# Designing a minibinder for a DinB-like domain-containing protein from Gemmatimonadota

Target: MADPVTEFEQYRQELLELLADRDPLEVLAHTPRNIEERLKGIDESILAKRPGEAAWSVKEILGHLGDSEWVYGYRMRTMLSHDAPEIAGYDQDVMVAGMAHNDRPLSMLLEELRRLRGLNLDLYLRTQGPAWERHGRHSERGAESVGLSIELLAGHDLRHRDQIERTLAAVGA

Starting binder: SEKRRRLNRLFSAAYRVMYRIGRPGLDKNPEYIEKAREIYSELVEFYEAGDASELDRLELEILINAYSEFLERVRRAQ

Modelled complex:
Amino acid sequence: MADPVTEFEQYRQELLELLADRDPLEVLAHTPRNIEERLKGIDESILAKRPGEAAWSVKEILGHLGDSEWVYGYRMRTMLSHDAPEIAGYDQDVMVAGMAHNDRPLSMLLEELRRLRGLNLDLYLRTQGPAWERHGRHSERGAESVGLSIELLAGHDLRHRDQIERTLAAVGA
Amino acid sequence: SEKRRRLNRLFSAAYRVMYRIGRPGLDKNPEYIEKAREIYSELVEFYEAGDASELDRLELEILINAYSEFLERVRRAQ
């Protein structure tokens, strides 16, 4: 059985490799526009198709990005206000299932992501100097600073944008 | 459109520069401070033109506020 700490470090490395030398806030700001443009003109019935039983549809991937924005928005605010707070994990599959994103209009999913991302970018743009080094503690993942979390979120965006492309291809879009 | 492309390039530069200034190292660099002044001026020009969409106006406001706060800190430190 793989060591949980090692698995999270490998995941973090993969996200940072996707980010490469890109500036994280630039990536984060571009993602809602990129997705909106990519999905323009595609029938919502196609966007709701899951390419397999255990796979998310494009609408579910988009909804997950919104779910993430709520979670990471809270995490960042907590790290910026509390001294080394404990950071709770969440089960993204359970959340996507519970939120039933396929039943929501595409326009509402896009609007949610765009507005939440904007509010969080406002926070990040106003975060300066030592505040970037503030961190939280996760029992299974170890310490993670605000700065690292922002880089990881940008890599996470890029990973899901790639996933959207693969899902569109698989469902015949 | 050319105006849309100019705004997109401005947004891209604005996020990039503020990220670098916000992380340790460049917030006191004169070249980056001057870049921030130029970006702030351009953001204000687009905002005051009065023809931005609601979403572009909100994004301009977010960036203008960030740049204004940074430049005020620069002024106070002088």

Every structure and binding outcome here is a computed prediction, not a measurement.

## Round 1: R16→K and E54→W

The binder's R16 and E54 form salt bridges with target E26 and R115, respectively. What do these swaps do to binding?

They are predicted to impair it. K16 keeps its bridge, while W54 only leans against R115. The lost charge pair is the likelier cost, though the swaps come together.

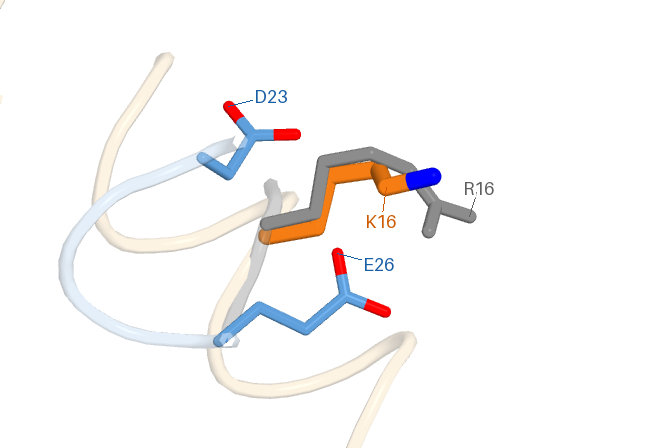
R16→K beside target D23 and E26, with the old side chain gray, the new one orange and target residues blue. Throughout, dashed lines are the polar contacts of just the one model drawn; the description keeps to bonds found in a majority of the models.

## Round 2: M18→I

M18, in the binder's first helix, rests against target L125. What does isoleucine do to the strength of the complex?

It weakens the modelled complex. I18 only grazes target L25, L125 and Q128, and the binder's E54 loses its bridge. A short, branched side chain probably lacks methionine's flexible reach.

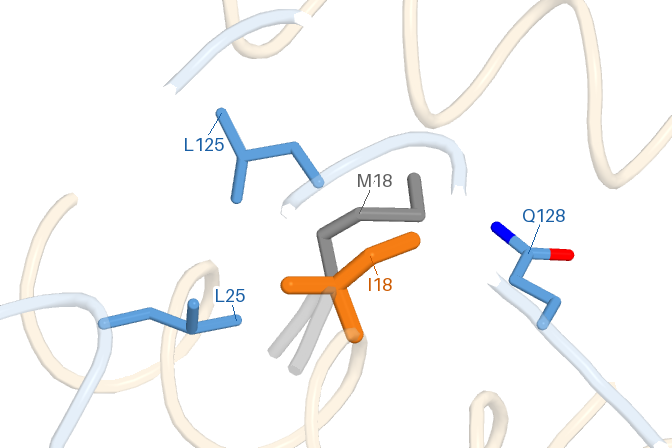
M18→I near target L25, L125 and Q128.

## Round 3: R23→Q and E54→L

The binder's loop residue R23 lies against target W132, and E54 pairs with target R115. Are these swaps harmful or helpful?

Very harmful, the prediction says. Q23 hardly reaches W132, L54 makes no lasting contact, and the binder's R16 loses its bridge to target E26. Removing either charge could be responsible.

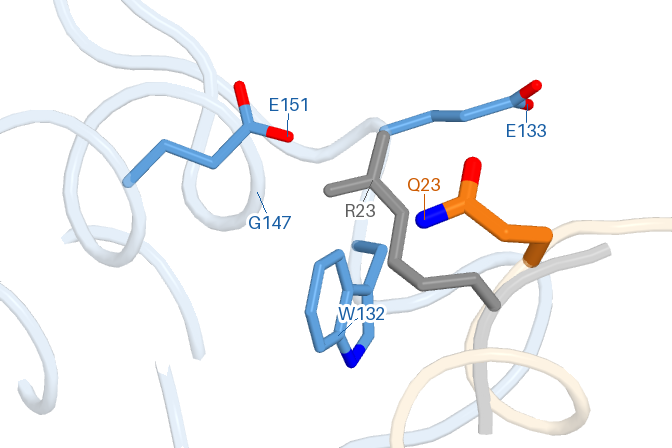
R23→Q near target W132, E133, G147 and E151.

## Round 4: L10→V and N65→G

Neither L10 nor N65 of the binder holds onto the target. Would this variant be a stronger or weaker candidate?

Stronger, by prediction, so it becomes the current lead. V10 stays off the interface, G65 brushes target R126, and the binder's E59 gains a salt bridge to target R114. Trimming a side chain may let the helices settle differently, but which swap matters is unclear.

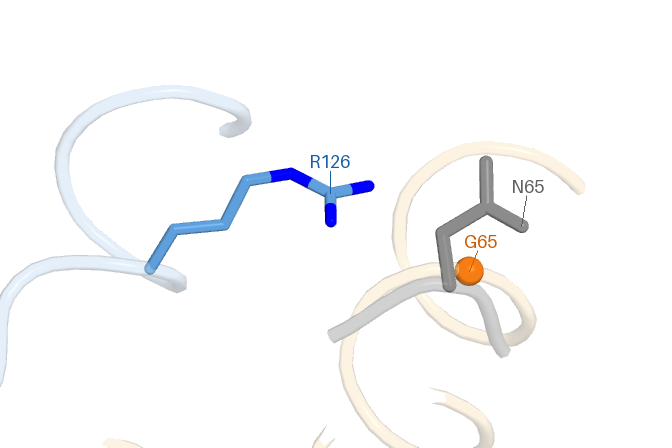
N65→G beside target R126.

## Round 5: Y19→S and L63→A

The binder's Y19 nestles against target P24, L25 and W132, while L63 meets target L125. Does this variant lose affinity?

Yes, predicted affinity drops sharply, and the binder can no longer be placed reliably. Both swaps strip away hydrophobic surface, probably leaving that patch of the target poorly covered.

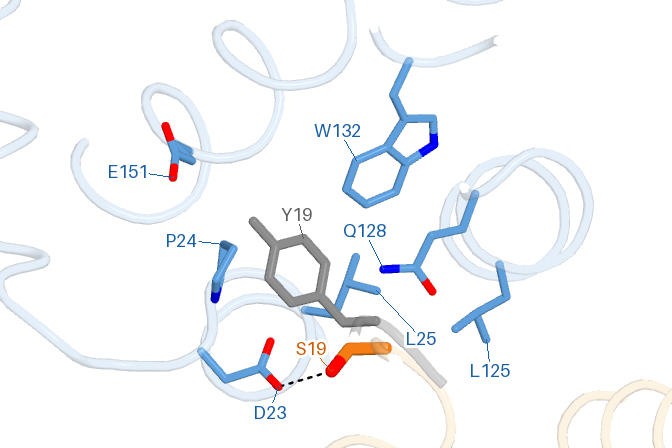
Y19→S amid target D23, P24, L25, L125, Q128, W132 and E151.

## Round 6: N8→S and I62→F

The binder's N8 skims target R33, and I62, in the third helix, sits against target G118 and D122. How does binding respond?

It is predicted to suffer badly. S8 loses touch, F62 shifts to target L121, D122 and L125, and the binder's Y15 loses L121 and L125. The new ring may crowd out the tyrosine.

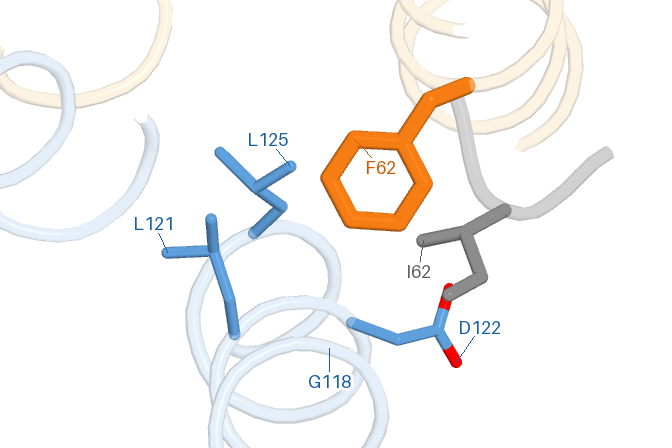
I62→F near target G118, L121, D122 and L125.

## Round 7: M18→V and A66→M

The binder's M18 and A66 both touch target L125. What happens to the strength of the complex?

The modelled complex is much weaker, with no trustworthy binding arrangement. Valine may fall short as isoleucine seemed to, and methionine may overfill alanine's space.

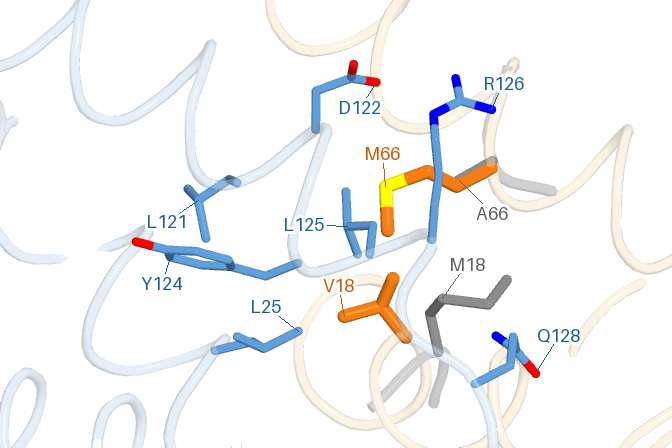
A66→M and M18→V, laid onto the earlier design's pose, near target L25, L121, D122, Y124, L125, R126 and Q128.

## Round 8: G65→S

The binder's G65 lightly touches target R126. Does serine hurt or help?

It hurts, according to the prediction. S65 gains a hydrogen bond to R126, but the binder's D56 and E59 lose salt bridges to target R114. Glycine may allow a fit that serine and the original asparagine do not.

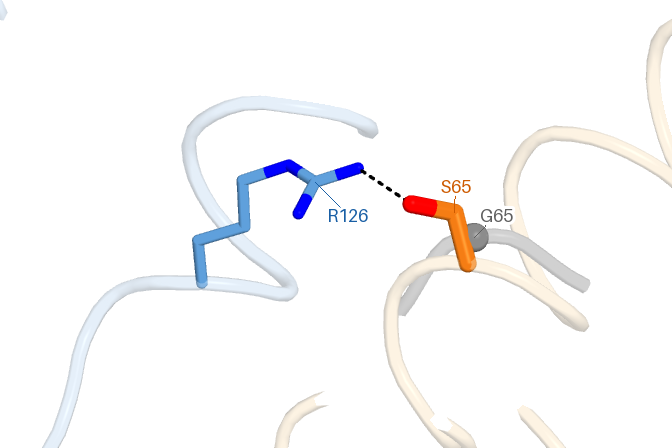
G65→S beside target R126.

## Round 9: L58→F

L58, in the binder's third helix, has no persistent contact with the target. Does phenylalanine make a stronger or weaker candidate?

A stronger one in the model, and it becomes the current lead. F58 reaches target R115, G118 and L119. Glycine's missing side chain probably leaves a hollow for the ring, a fit that seems to outweigh losing the bridges from binder D56 and E59 to target R114.

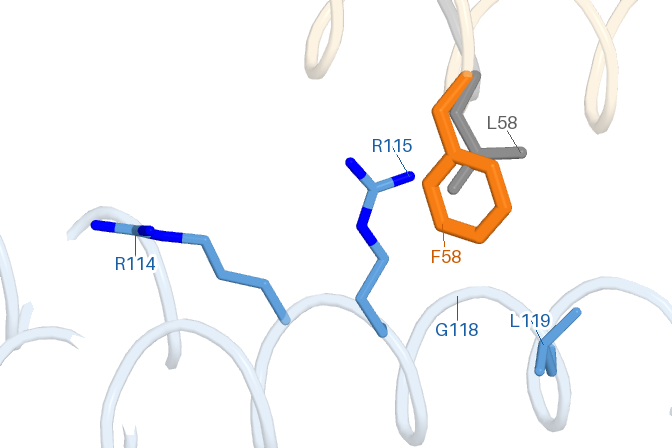
L58→F near target R114, R115, G118 and L119.

## Round 10: I62→Q and R73→H

The binder's I62 covers target G118 and D122, and R73 hydrogen-bonds to target Q128. Is affinity lost?

Yes, a great deal of predicted affinity. Q62 trades snug contact for a hydrogen bond to G118's backbone, and the shorter H73 lets go of Q128. Either loss could matter.

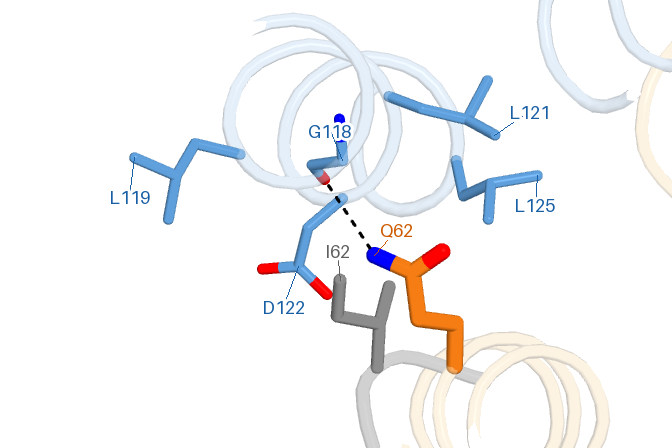
I62→Q near target G118, L119, L121, D122 and L125.

## Round 11: R20→I and F58→E

The binder's R20 pairs with target D23, while F58 lies over target G118 and its neighbors. What is the effect on binding?

Predicted binding is impaired. I20 disengages, and E58 forms a salt bridge with target R114. That new pair apparently cannot replace the ring and the old bridge together.

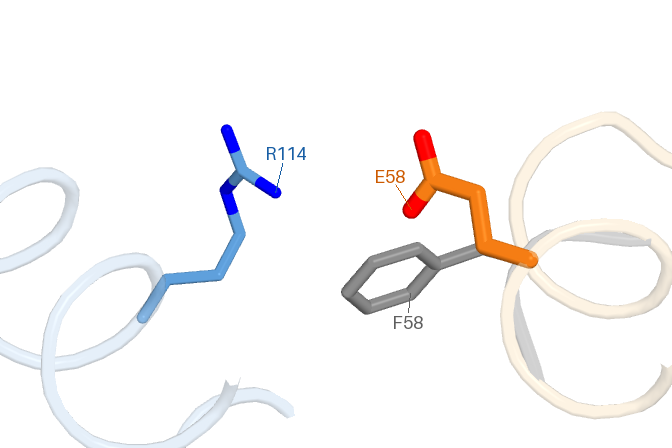
F58→E beside target R114, with the old binder laid onto the new pose.

## Round 12: G22→M

G22 ends the binder's first helix, its backbone hydrogen-bonding to target G129 and W132. How does methionine affect the complex's strength?

It is expected to weaken it. M22 touches target L25, L125 and W132, but the backbone bonds vanish, and the binder's L63 and A66 lose L125. The added side chain probably acts as a wedge.

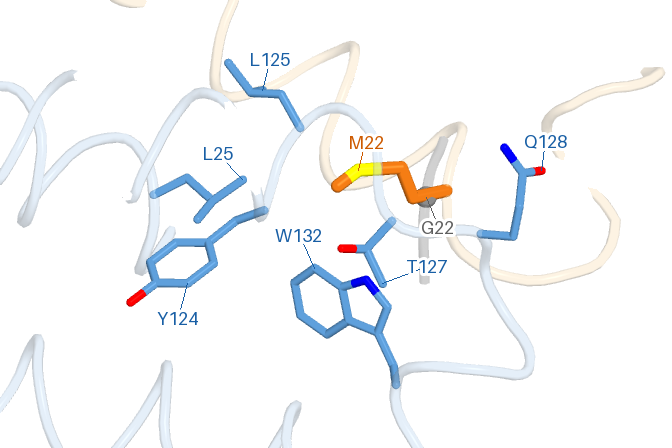
G22→M amid target L25, Y124, L125, T127, Q128 and W132.

## Round 13: E54→L and E69→V

The binder's E54 bridges to target R115, and E69 just reaches target R126. Harmful or helpful?

Severely harmful, as modelled. Neither replacement keeps hold of the target. Both swaps remove a negative charge facing an arginine, the likely source of the damage.

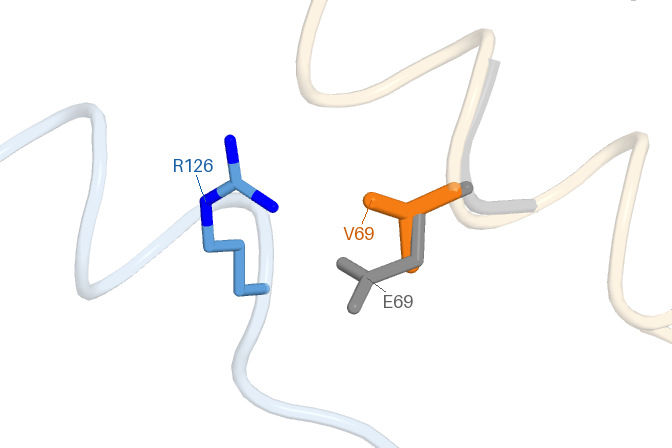
E69→V beside target R126.

## Round 14: I21→N and I62→R

The binder's I21 grazes target Q128, and I62 fits against target G118 and D122. Is this variant a stronger or weaker candidate?

Far weaker, the model suggests. N21 remains peripheral, while R62 leaves G118 and touches D122 and L125 without forming a salt bridge. Like phenylalanine and glutamine, arginine may fit poorly here, though each arrives with another swap.

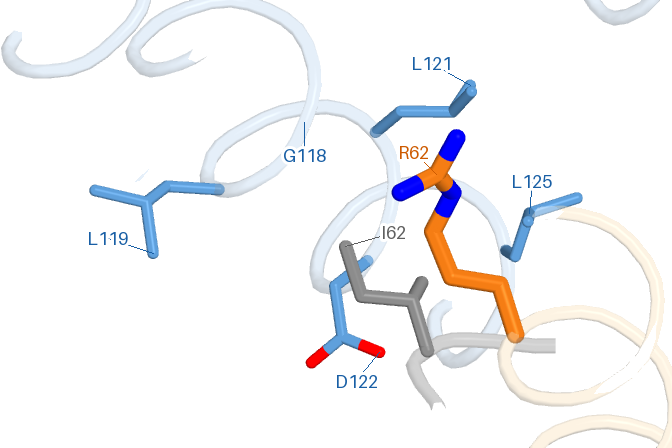
I62→R near target G118, L119, L121, D122 and L125.

## Round 15: R20→A and F58→L

The binder's R20 bridges to target D23, and F58 meets target R115, G118 and L119. Does affinity fall?

Yes, computed affinity falls steeply. Neither new residue engages the target. Round 9 already favors phenylalanine over leucine, and losing the bridge probably adds to the cost.

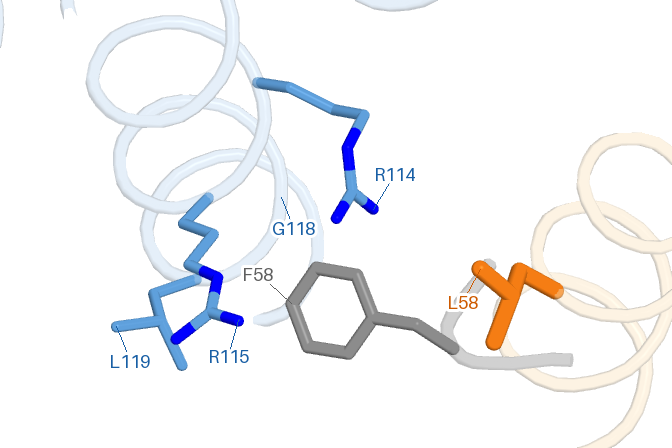
F58→L near target R114, R115, G118 and L119.

## Round 16: S12→G and Y15→H

The binder's S12 touches target E26, while Y15 spans target L25, E26, A29, L121 and L125. What do these swaps do to binding?

They leave predicted binding about the same, and the current lead stays. G12 only brushes E26, but H15 keeps tyrosine's partners, suggesting that a smaller ring can do this job.

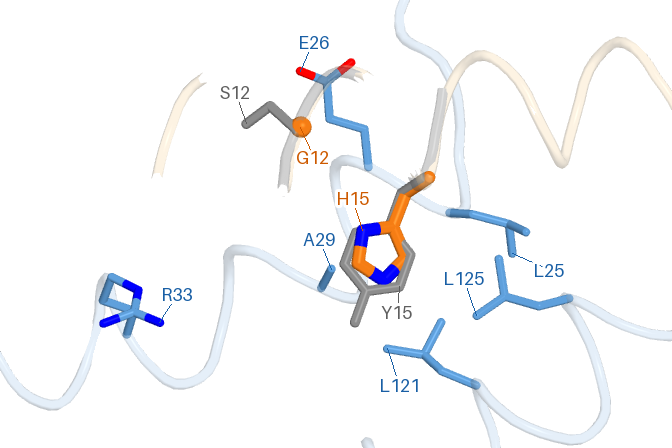
Y15→H and S12→G near target L25, E26, A29, R33, L121 and L125.

## Round 17: K3→R and L55→W

The binder's K3 stays clear of the target, and L55 leans on target R114. What becomes of the complex's strength?

It is predicted to rise, so both swaps are kept. R3 remains uninvolved, while W55 spreads across target P32, R33, E36 and R114, and the binder's R23 gains a bridge to target E151. Tryptophan's broad ring is the likelier contributor, though it is not tested alone.

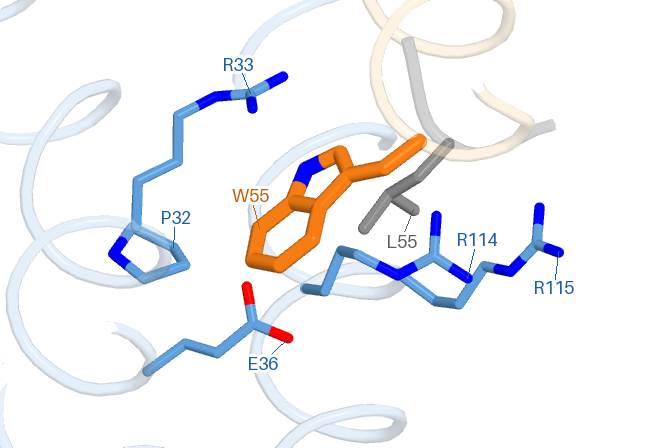
L55→W amid target P32, R33, E36, R114 and R115.

## What this target wants

The best design carries K3→R, L10→V, L55→W, L58→F and N65→G. It is predicted to bind far better than the starting binder, with a confidently modelled interface.

Final binder: SERRRRLNRVFSAAYRVMYRIGRPGLDKNPEYIEKAREIYSELVEFYEAGDASEWDRFELEILIGAYSEFLERVRRAQ

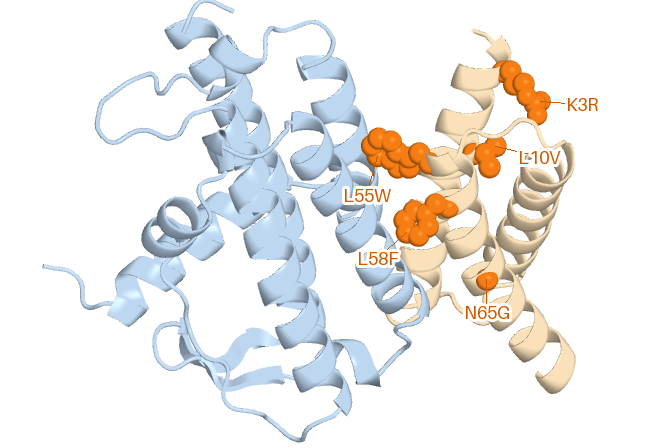
The final complex, with the target pale blue, the binder pale orange and side chains that differ from the start as orange spheres.

The predictions favor a hydrophobic center, with the binder's Y15, M18, L63 and A66 around target L125, and Y19 against target P24, L25 and W132. On the binder, position 15 appears to accept histidine, 18 prefers methionine to isoleucine, and 62 fares best as isoleucine. Aromatic rings suit the third helix's near end, with phenylalanine at 58 and probably tryptophan at 55. Glycine is favored at 22, where the backbone makes the contact, and at 65.

Around this center, the modelled interface matches charges. The binder's R16, R20 and R23 pair with target E26, D23 and E151, while its E54, D56, E59 and E69 meet target R115, R33 and R126. Binder R73 adds a hydrogen bond to target Q128.

The predictions argue against neutralizing the charges at binder positions 20, 23, 54 and 69, shrinking 19 and 63, or adding bulk at 22, 62 and 66, although much of that evidence comes from paired swaps. A new hydrogen bond or salt bridge is not enough when it comes at the expense of the surrounding fit.